# A nanobody against a bacterial YdhG-like protein

The target was a bacterial YdhG-like domain-containing protein: MSDLKTQPTGASVDAFIDGLDSERRREESRRLVEILRDVTGEEPEMWGEKIVGFGRYHYRYASGHEGDWMRIGFAPSKRHLSLYCMGGAADAHADILGRLGPHRTGSGCVYVTRLDRVDEGVLRELFEANLARLAATYDD

The starting nanobody, numbered sequentially along its chain, was: QLQLVESGGGLVQAGGSLRLSCTASGSVRSEGWFRQGPGKEREFVAYITIDTGATFYADSVKGRFTISRDNAKNTLYLQMNSLKSEDTAVYYCAAQRLNSKIRLVWGKGTRVTVSS

Here is the predicted structure of the unmutated complex.
């Protein structure tokens, strides 16, 4: 993460998705919005130029730095879909990840190349587990 | 308003077993157990989705704890076997409402103390 914080922008999620060059990425992004809307009960919002996020939480580091971040989300790119769904601990969901299908992890994300190569039911499980983990820390 | 009521906590010796219950006053989409030990942050223990029956466990309890549900009684269970002193905590039931909300509804908790 750079010194600049990624923020909600108010930009249209639909326009962002419609503007993706790849029809596959547009279809995948629309499907992810459907899944995440269902799992979270939230409407998507843009974070920075390219991240589609659902829900928010407030963090405060020991240093005193604080801010908001999305509870769950994704960012499509040419190389992969970045799924912001690890709650800061990649190994916490290892059993679920082992059943997901092809993926990589890093930097608090799960990376998949194609949505049609992962088990969508297992993906929902991953999202629910991530939200439950965040709830343990950030719900009142 | 959805309300969750836990029961079944108590004092148990290490190596023993205990079964927690959580009864919900209305329909839920998913439910789970969380715990907070003395001086520790609240942590995830186990979670179950109602529609698929899929279960998830924290690594620290895998193989020892079993989450299950009686849908007719709208009651969630946590069977805890091979208990250890580090399992001492207040155990909370939490549930996602049927109309999916990102925040969970929480019970008040039930205390489990594991003595050596």
């Amino acid at each position: 993460m750079s010194d600049l914080k990624t923020q909600p922008t108010g930009a249209s999620v639909d326009a962002f998705i419609d503007g993706l060059d790849s029809e596959r990425r547009r279809e995948e992004s629309r499907r992810l919005v459907e899944i995440l809307r269902d799992v979270t009960g939230e409407e998507p919002e843009m974070w920075g130029e390219k991240i589609v996020g659902f829900g928010r939480y407030h963090y405060r580091y020991a240093s005193g730095h604080e801010g908001d971040w999305m509870r769950i989300g994704f960012a499509p790119s040419k190389r992969h879909l970045s799924l912001y769904c690890m709650g800061g601990a990649a190994d916490a969901h290892a059993d679920i990840l082992g059943r997901l299908g092809p993926h990589r992890t890093g930097s608090g994300c799960v990376y998949v190349t194609r949505l049609d190569r992962v088990d969508e039911g297992v993906l929902r499980e991953l999202f629910e587990a991530n939200l439950a983990r965040l709830a343990a820390t950030y719900d009142d | 308003q959805l309300q969750l009521v836990e029961s079944g906590g108590g004092l148990v010796q290490a190596g023993g077993s205990l079964r927690l219950s959580c009864t919900a006053s209305g329909s839920v989409r998913s439910e789970g157990w969380f715990r907070q030990g003395p001086g520790k942050e609240r942590e995830f223990v186990a979670y179950i989705t109602i529609d698929t029956g899929a279960t998830f466990y924290a690594d620290s309890v895998k193989g020892r704890f079993t989450i299950s549900r009686d849908n007719a009684k709208n009651t969630l269970y946590l069977q805890m076997n091979s208990l250890k002193s580090e399992d001492t905590a207040v155990y909370y039931c939490a549930a996602q409402r049927l109309n999916s909300k990102i925040r969970l509804v929480w019970g008040k908790g039930t205390r489990v103390t594991v003595s050596s």

Every structure here was computed rather than measured, so please take each effect on binding as a prediction.

## Around target Thr40

The first step was Ala54Ser + Ile102Tyr + Arg103Lys, in summary a large predicted setback against the parent, meaning the best design so far. Binder Ile102 had nestled against target Thr40, Glu42, Arg71 and Leu131, with a backbone-to-backbone hydrogen bond to Thr40. Ala54 had rested on target Glu125, and Arg103 had grazed target Asp139 and Asp140. The variant could not be placed reliably, and this step alone singled out no replacement.

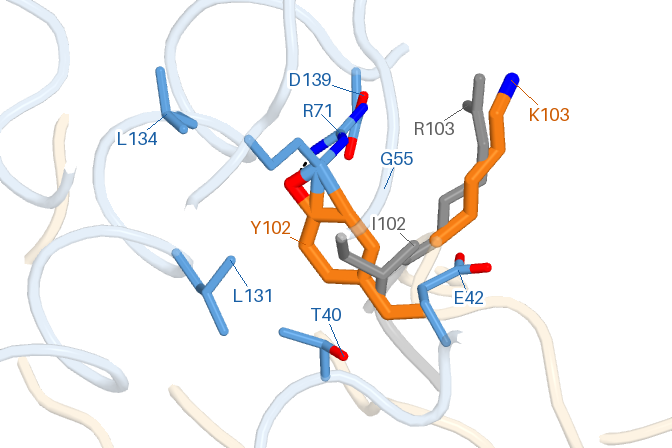
Ile102Tyr + Arg103Lys, with old side chains gray, new ones orange, and target residues including Thr40, Arg71 and Asp139 blue. Only one of the repeated predictions is pictured each time, with dashes for its possible hydrogen bonds; the description keeps to bonds found in a majority of the models.

In terms of predicted binding, Arg29Lys + Phe56Ser + Lys101Leu fell far behind the parent. Binder Arg29 had held target Asp38 by a salt bridge and a hydrogen bond to its backbone, Phe56 had lain against target Ile96 and Glu125, and Lys101 had brushed target Thr40. No dependable arrangement emerged to show which change mattered.

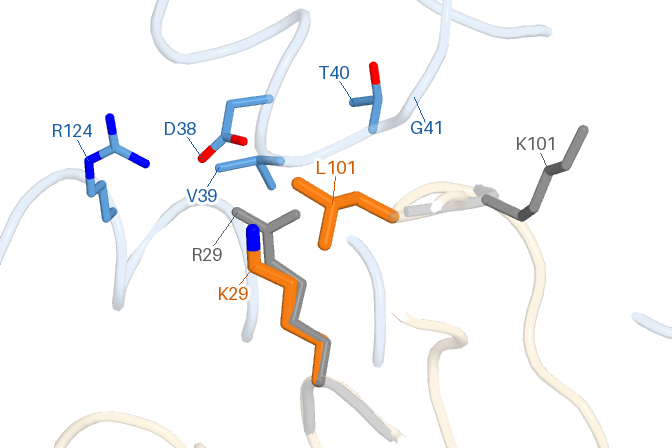
Arg29Lys + Lys101Leu, overlaid on the parent's pose, near target Asp38, Thr40 and Arg124.

Once Ser100Asp was considered, binding was expected to drop sharply. Binder Ser100 had only skimmed target Thr40 and Gly41, where a helix gave way to a loop. The variant's placement was uncertain, but I suspected that a negative charge was unwelcome near target Asp38 and Glu42.

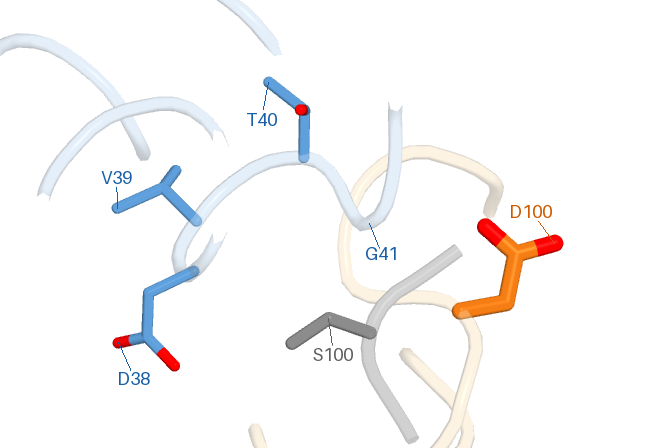
Ser100Asp, overlaid on the parent's pose, beside target Asp38 through Gly41.

If I had to sum up the prediction for Lys101Glu, it was much worse. Binder Lys101 had made only glancing contact with target Thr40, and the variant had no reliable fit. Reversing the charge beside that same acidic stretch may have introduced repulsion.

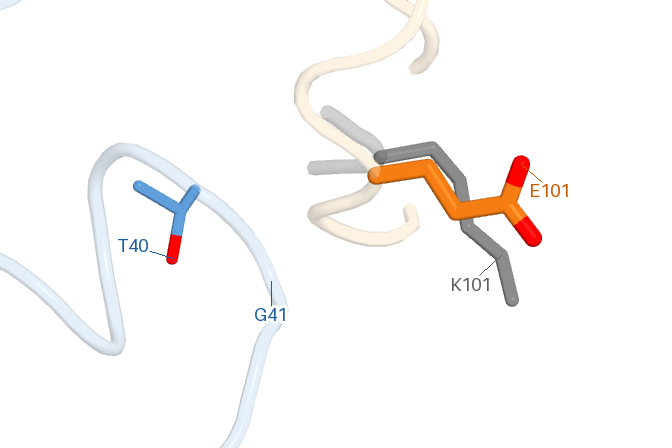
Lys101Glu, overlaid on the parent's pose, beside target Thr40 and Gly41.

## Binder position 56 and the target helices

My summary for Phe56Tyr was a large predicted setback. The binder's phenyl ring had leaned on target Ile96 and Glu125, both in helices. Tyrosine added only a hydroxyl, which perhaps lacked room or a bonding partner, though I had no trustworthy structure to check.

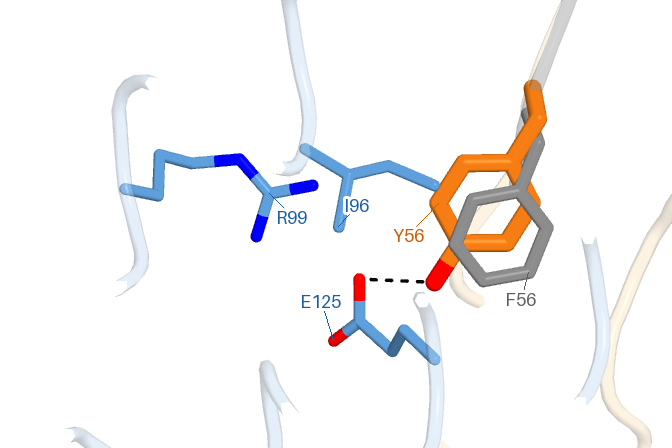
Phe56Tyr with target Ile96, Arg99 and Glu125.

For binding, Arg29Lys + Thr49His + Phe56Ile was modeled as a long way back from the parent. Besides altering the partners of target Asp38 and Ile96, it put a larger ring where binder Thr49 had met target Glu128. The complex became uncertain, and I could not separate the effects.

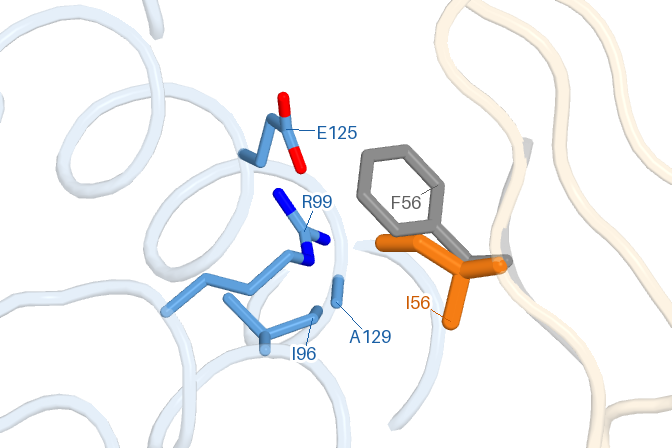
Phe56Ile, overlaid on the parent's pose, with target Ile96, Glu125 and Ala129.

## Binder positions 101 and 102

With Ile102Tyr considered alone, binding was expected to fall steeply. So this replacement could do harm without its companions from the first step. No convincing fit emerged, and I inferred that the site formed by target Thr40, Glu42, Arg71 and Leu131 suited a compact aliphatic group better than a long aromatic one.

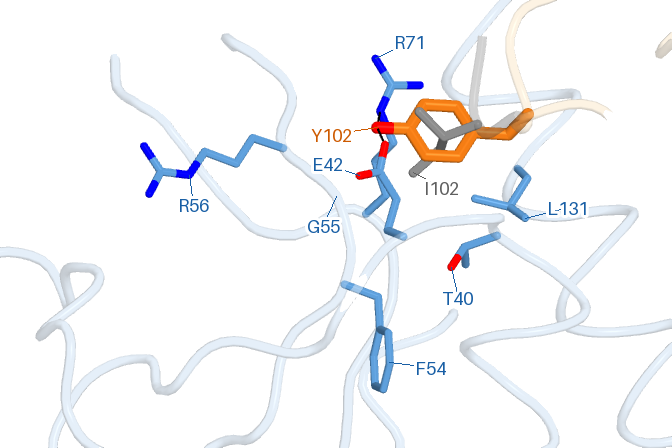
Ile102Tyr among target Thr40, Glu42, Phe54, Arg71 and Leu131.

Put briefly, Arg29Thr + Tyr47Leu + Lys101Leu was predicted to be far worse. Threonine could not reproduce binder Arg29's salt bridge to target Asp38, the ring that had covered target Ala132 was gone, and so was the positive charge near target Thr40. Any of these might have left the binder without a clear placement.

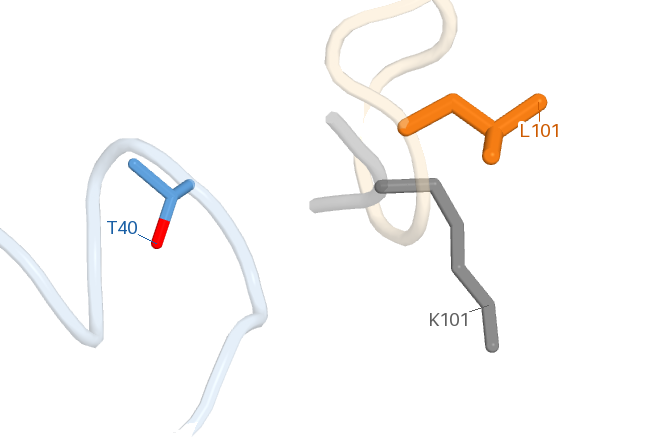
Lys101Leu beside target Thr40.

The summary for Ile102Phe was a predicted setback, though milder than with tyrosine. Again, nothing dependable replaced the isoleucine's fit against target Arg71 and Leu131. Both rings had lost, which suggested a problem of shape or bulk, possibly compounded by tyrosine's hydroxyl.

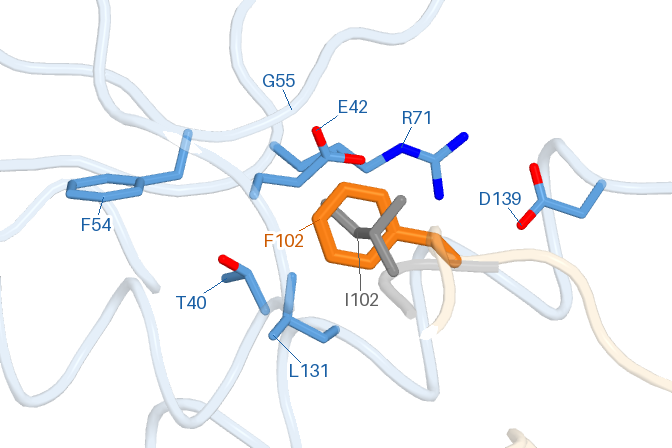
Ile102Phe among target Thr40, Glu42, Arg71 and Leu131.

## The patches at target Asp139 and Ile96

In computed binding, Leu104Val was a major retreat from the parent. Binder Leu104 had touched target Ala135 while its backbone hydrogen-bonded to target Asp139. Valine, shorter and branched nearer the backbone, may have disturbed both, but its contacts could not be determined.

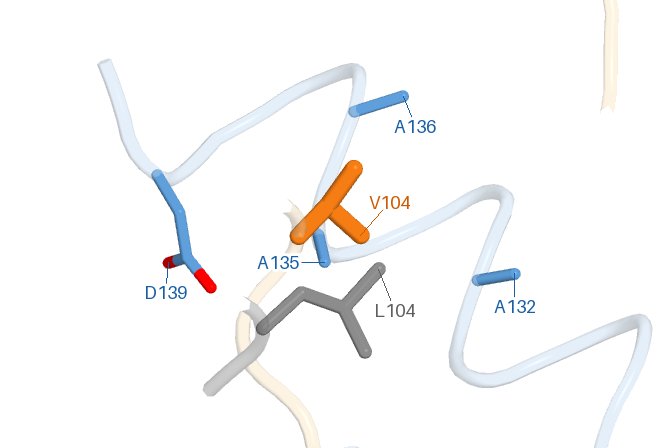
Leu104Val with target Ala132, Ala135, Ala136 and Asp139.

Once Arg103Asn was in place, binding was expected to decrease greatly. Binder Arg103 had only grazed target Asp139 and Asp140, and the variant had no settled position, so direct contacts explained little. A positive charge may have helped by attracting those aspartates from a distance.

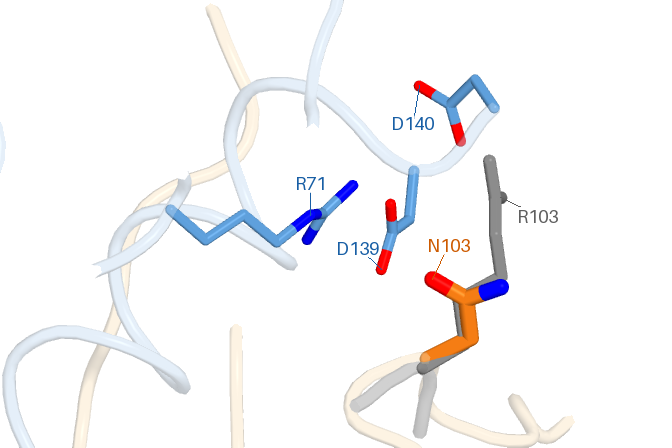
Arg103Asn with target Arg71, Asp139 and Asp140.

My word for Phe56Ser was worse, by a wide predicted margin. Small, polar serine presumably could not cover target Ile96 and Glu125 as the ring had, and the complex was left in doubt. Together with tyrosine's result, this suggested a specific preference for phenylalanine.

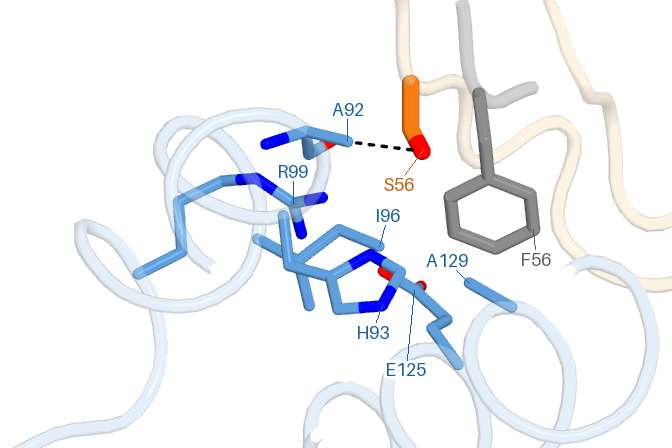
Phe56Ser with target residues including Ile96, Glu125 and Ala129.

In summary, Phe56Lys + Lys101Leu + Leu104His was a severe computed setback. It put more polar groups where the binder had offered hydrophobic ones to target Ile96 and Ala135, and removed the charge near target Thr40. With no reliable structure, I could not apportion the loss. The starting design remained the parent.

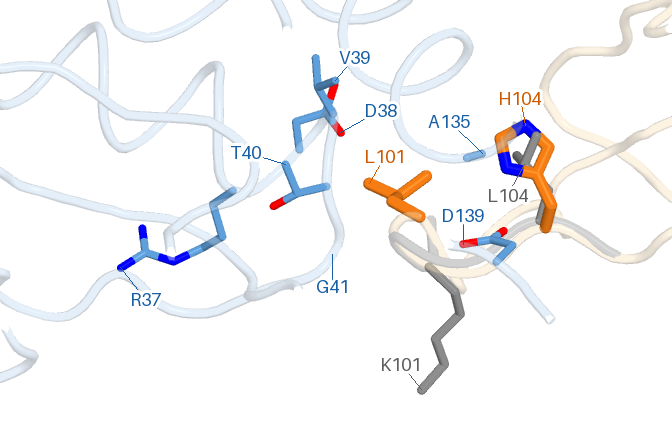
Lys101Leu + Leu104His, overlaid on the parent's pose, with target Thr40, Ala135 and Asp139.

## Binder positions 100 and 50

In terms of predicted binding, Ser100Tyr was an improvement over the parent, and it was carried forward. Where serine had skimmed target Thr40 and Gly41, tyrosine lay against Gly41. Glycine's lack of a side chain leaves its backbone accessible, and a flat ring plausibly made use of that without adding aspartate's charge.

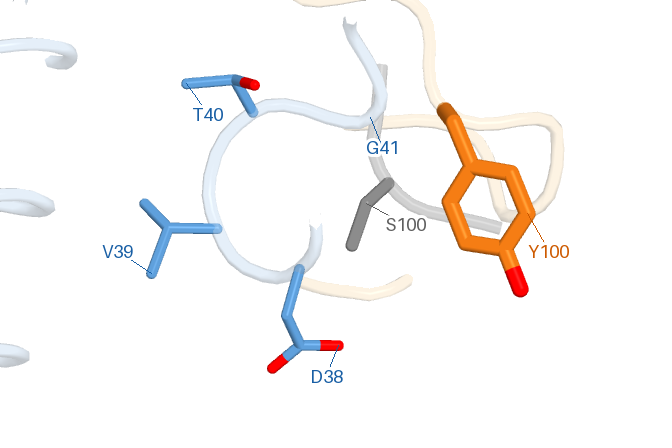
Ser100Tyr beside target Asp38 through Gly41.

With Ile50Val, binding was expected to stay about level with the new parent. Neither side chain kept up any contact with the target, which probably explained the indifference. The parent retained Ile50.

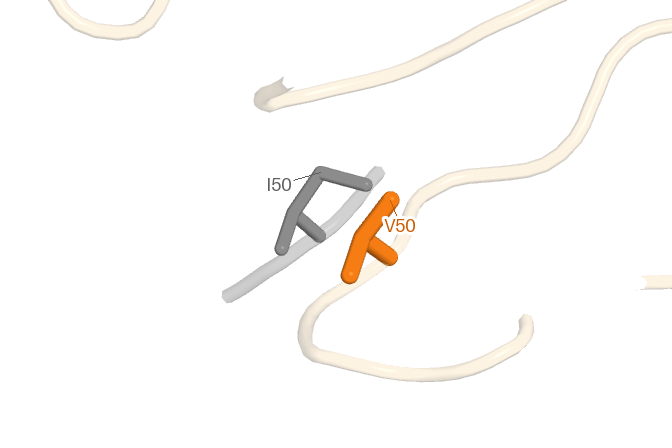
Ile50Val, with no target residue near enough to draw.

## Binder position 96 and the loop beyond it

In a word, the prediction for Gln96Asn + Tyr100Gly + Arg103Lys was better, and this variant became the parent. Binder Lys103 kept arginine's contact with target Asp139 and added a salt bridge to Asp140, while the backbone of binder Tyr57 gained a hydrogen bond to target Arg133. Yet Asn96 only brushed target Val39, whose backbone glutamine had hydrogen-bonded, and Gly100 traded the ring's packing for faint contact with target Thr40 and Gly41. Glycine may have let the loop settle differently, but no single replacement could take the credit.

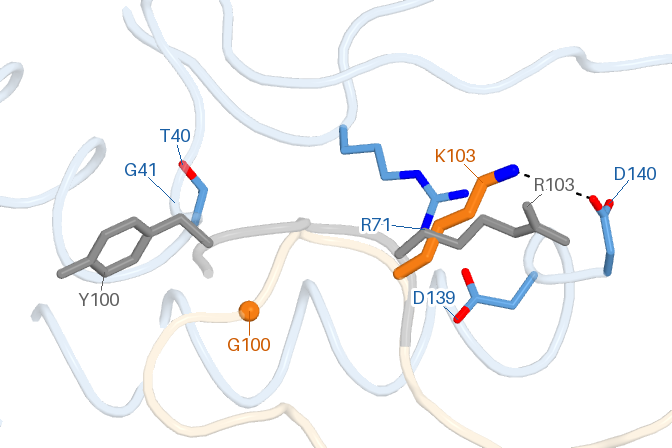
Tyr100Gly + Arg103Lys with target Thr40, Gly41, Asp139 and Asp140.

My summary for Asn96Arg was a predicted improvement, and it too was kept. Where asparagine had hardly reached target Val39, arginine hydrogen-bonded to the backbones of Val39 and Thr40 and rested against Thr40. A long, positive donor plausibly suited the free carbonyls at this helix end. Elsewhere, binder Arg29 gained a salt bridge to target Glu128 while nearing the like-charged Arg124, and binder Arg42 regained a hydrogen bond to target Ala135's backbone. Binder Lys103 lost its bridge to target Asp140, so that bridge appeared dispensable.

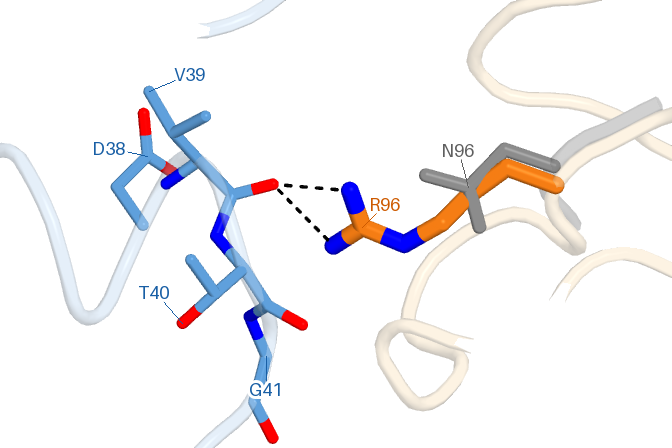
Asn96Arg beside target Asp38, Val39, Thr40 and Gly41.

As for modeled binding, Arg96Leu was a long slide backward from the parent. Leucine's side chain could not donate arginine's hydrogen bonds to target Val39 and Thr40, and the variant found no convincing placement. Since glutamine and asparagine had been tolerated, I inferred that this spot preferred polar groups.

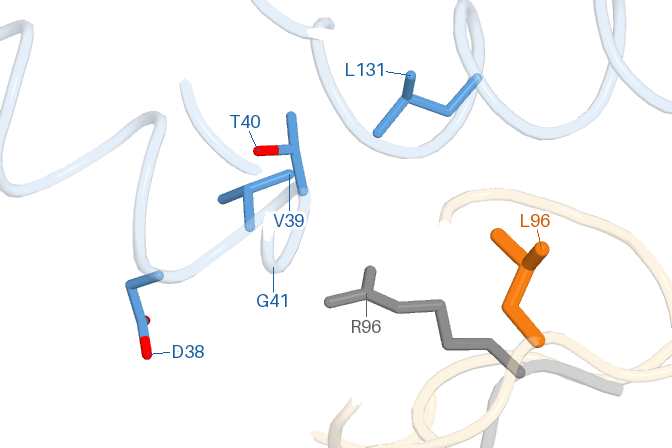
Arg96Leu with target Val39, Thr40 and Leu131.

## The whole interface

The best design carried Gln96Arg + Ser100Gly + Arg103Lys and ranked far above the start, with a confidently predicted interface: QLQLVESGGGLVQAGGSLRLSCTASGSVRSEGWFRQGPGKEREFVAYITIDTGATFYADSVKGRFTISRDNAKNTLYLQMNSLKSEDTAVYYCAARRLNGKIKLVWGKGTRVTVSS

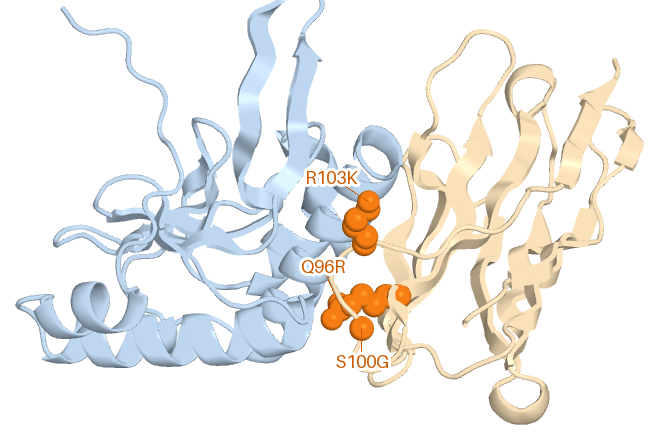
The final complex, target pale blue and binder pale orange, with side chains that differ from the start as orange spheres.

So what did this target want? At the helix end around target Val39 and Thr40, the predictions favored a long hydrogen-bond donor, binder Arg96, and a branched aliphatic residue, Ile102. They also favored hydrophobic Phe56 against target Ile96 and Glu125, Leu104 against target Ala135, and a positive side chain at 103 near target Asp139 and Asp140. Position 100 accommodated tyrosine or, alongside other replacements, glycine.

Other modeled contacts were never tested singly. Binder Arg29 paired with target Asp38 and Glu128, binder Arg42 bonded to the target backbone, and the binder's aromatic Phe34, Phe44, Tyr47 and Trp106 covered the helical surface around target Ala132, Ala135 and Ala136.

The predictions argued against acidic residues at binder positions 100 and 101, aromatic rings at 102, tyrosine or serine at 56, asparagine at 103, valine at 104 and leucine at 96.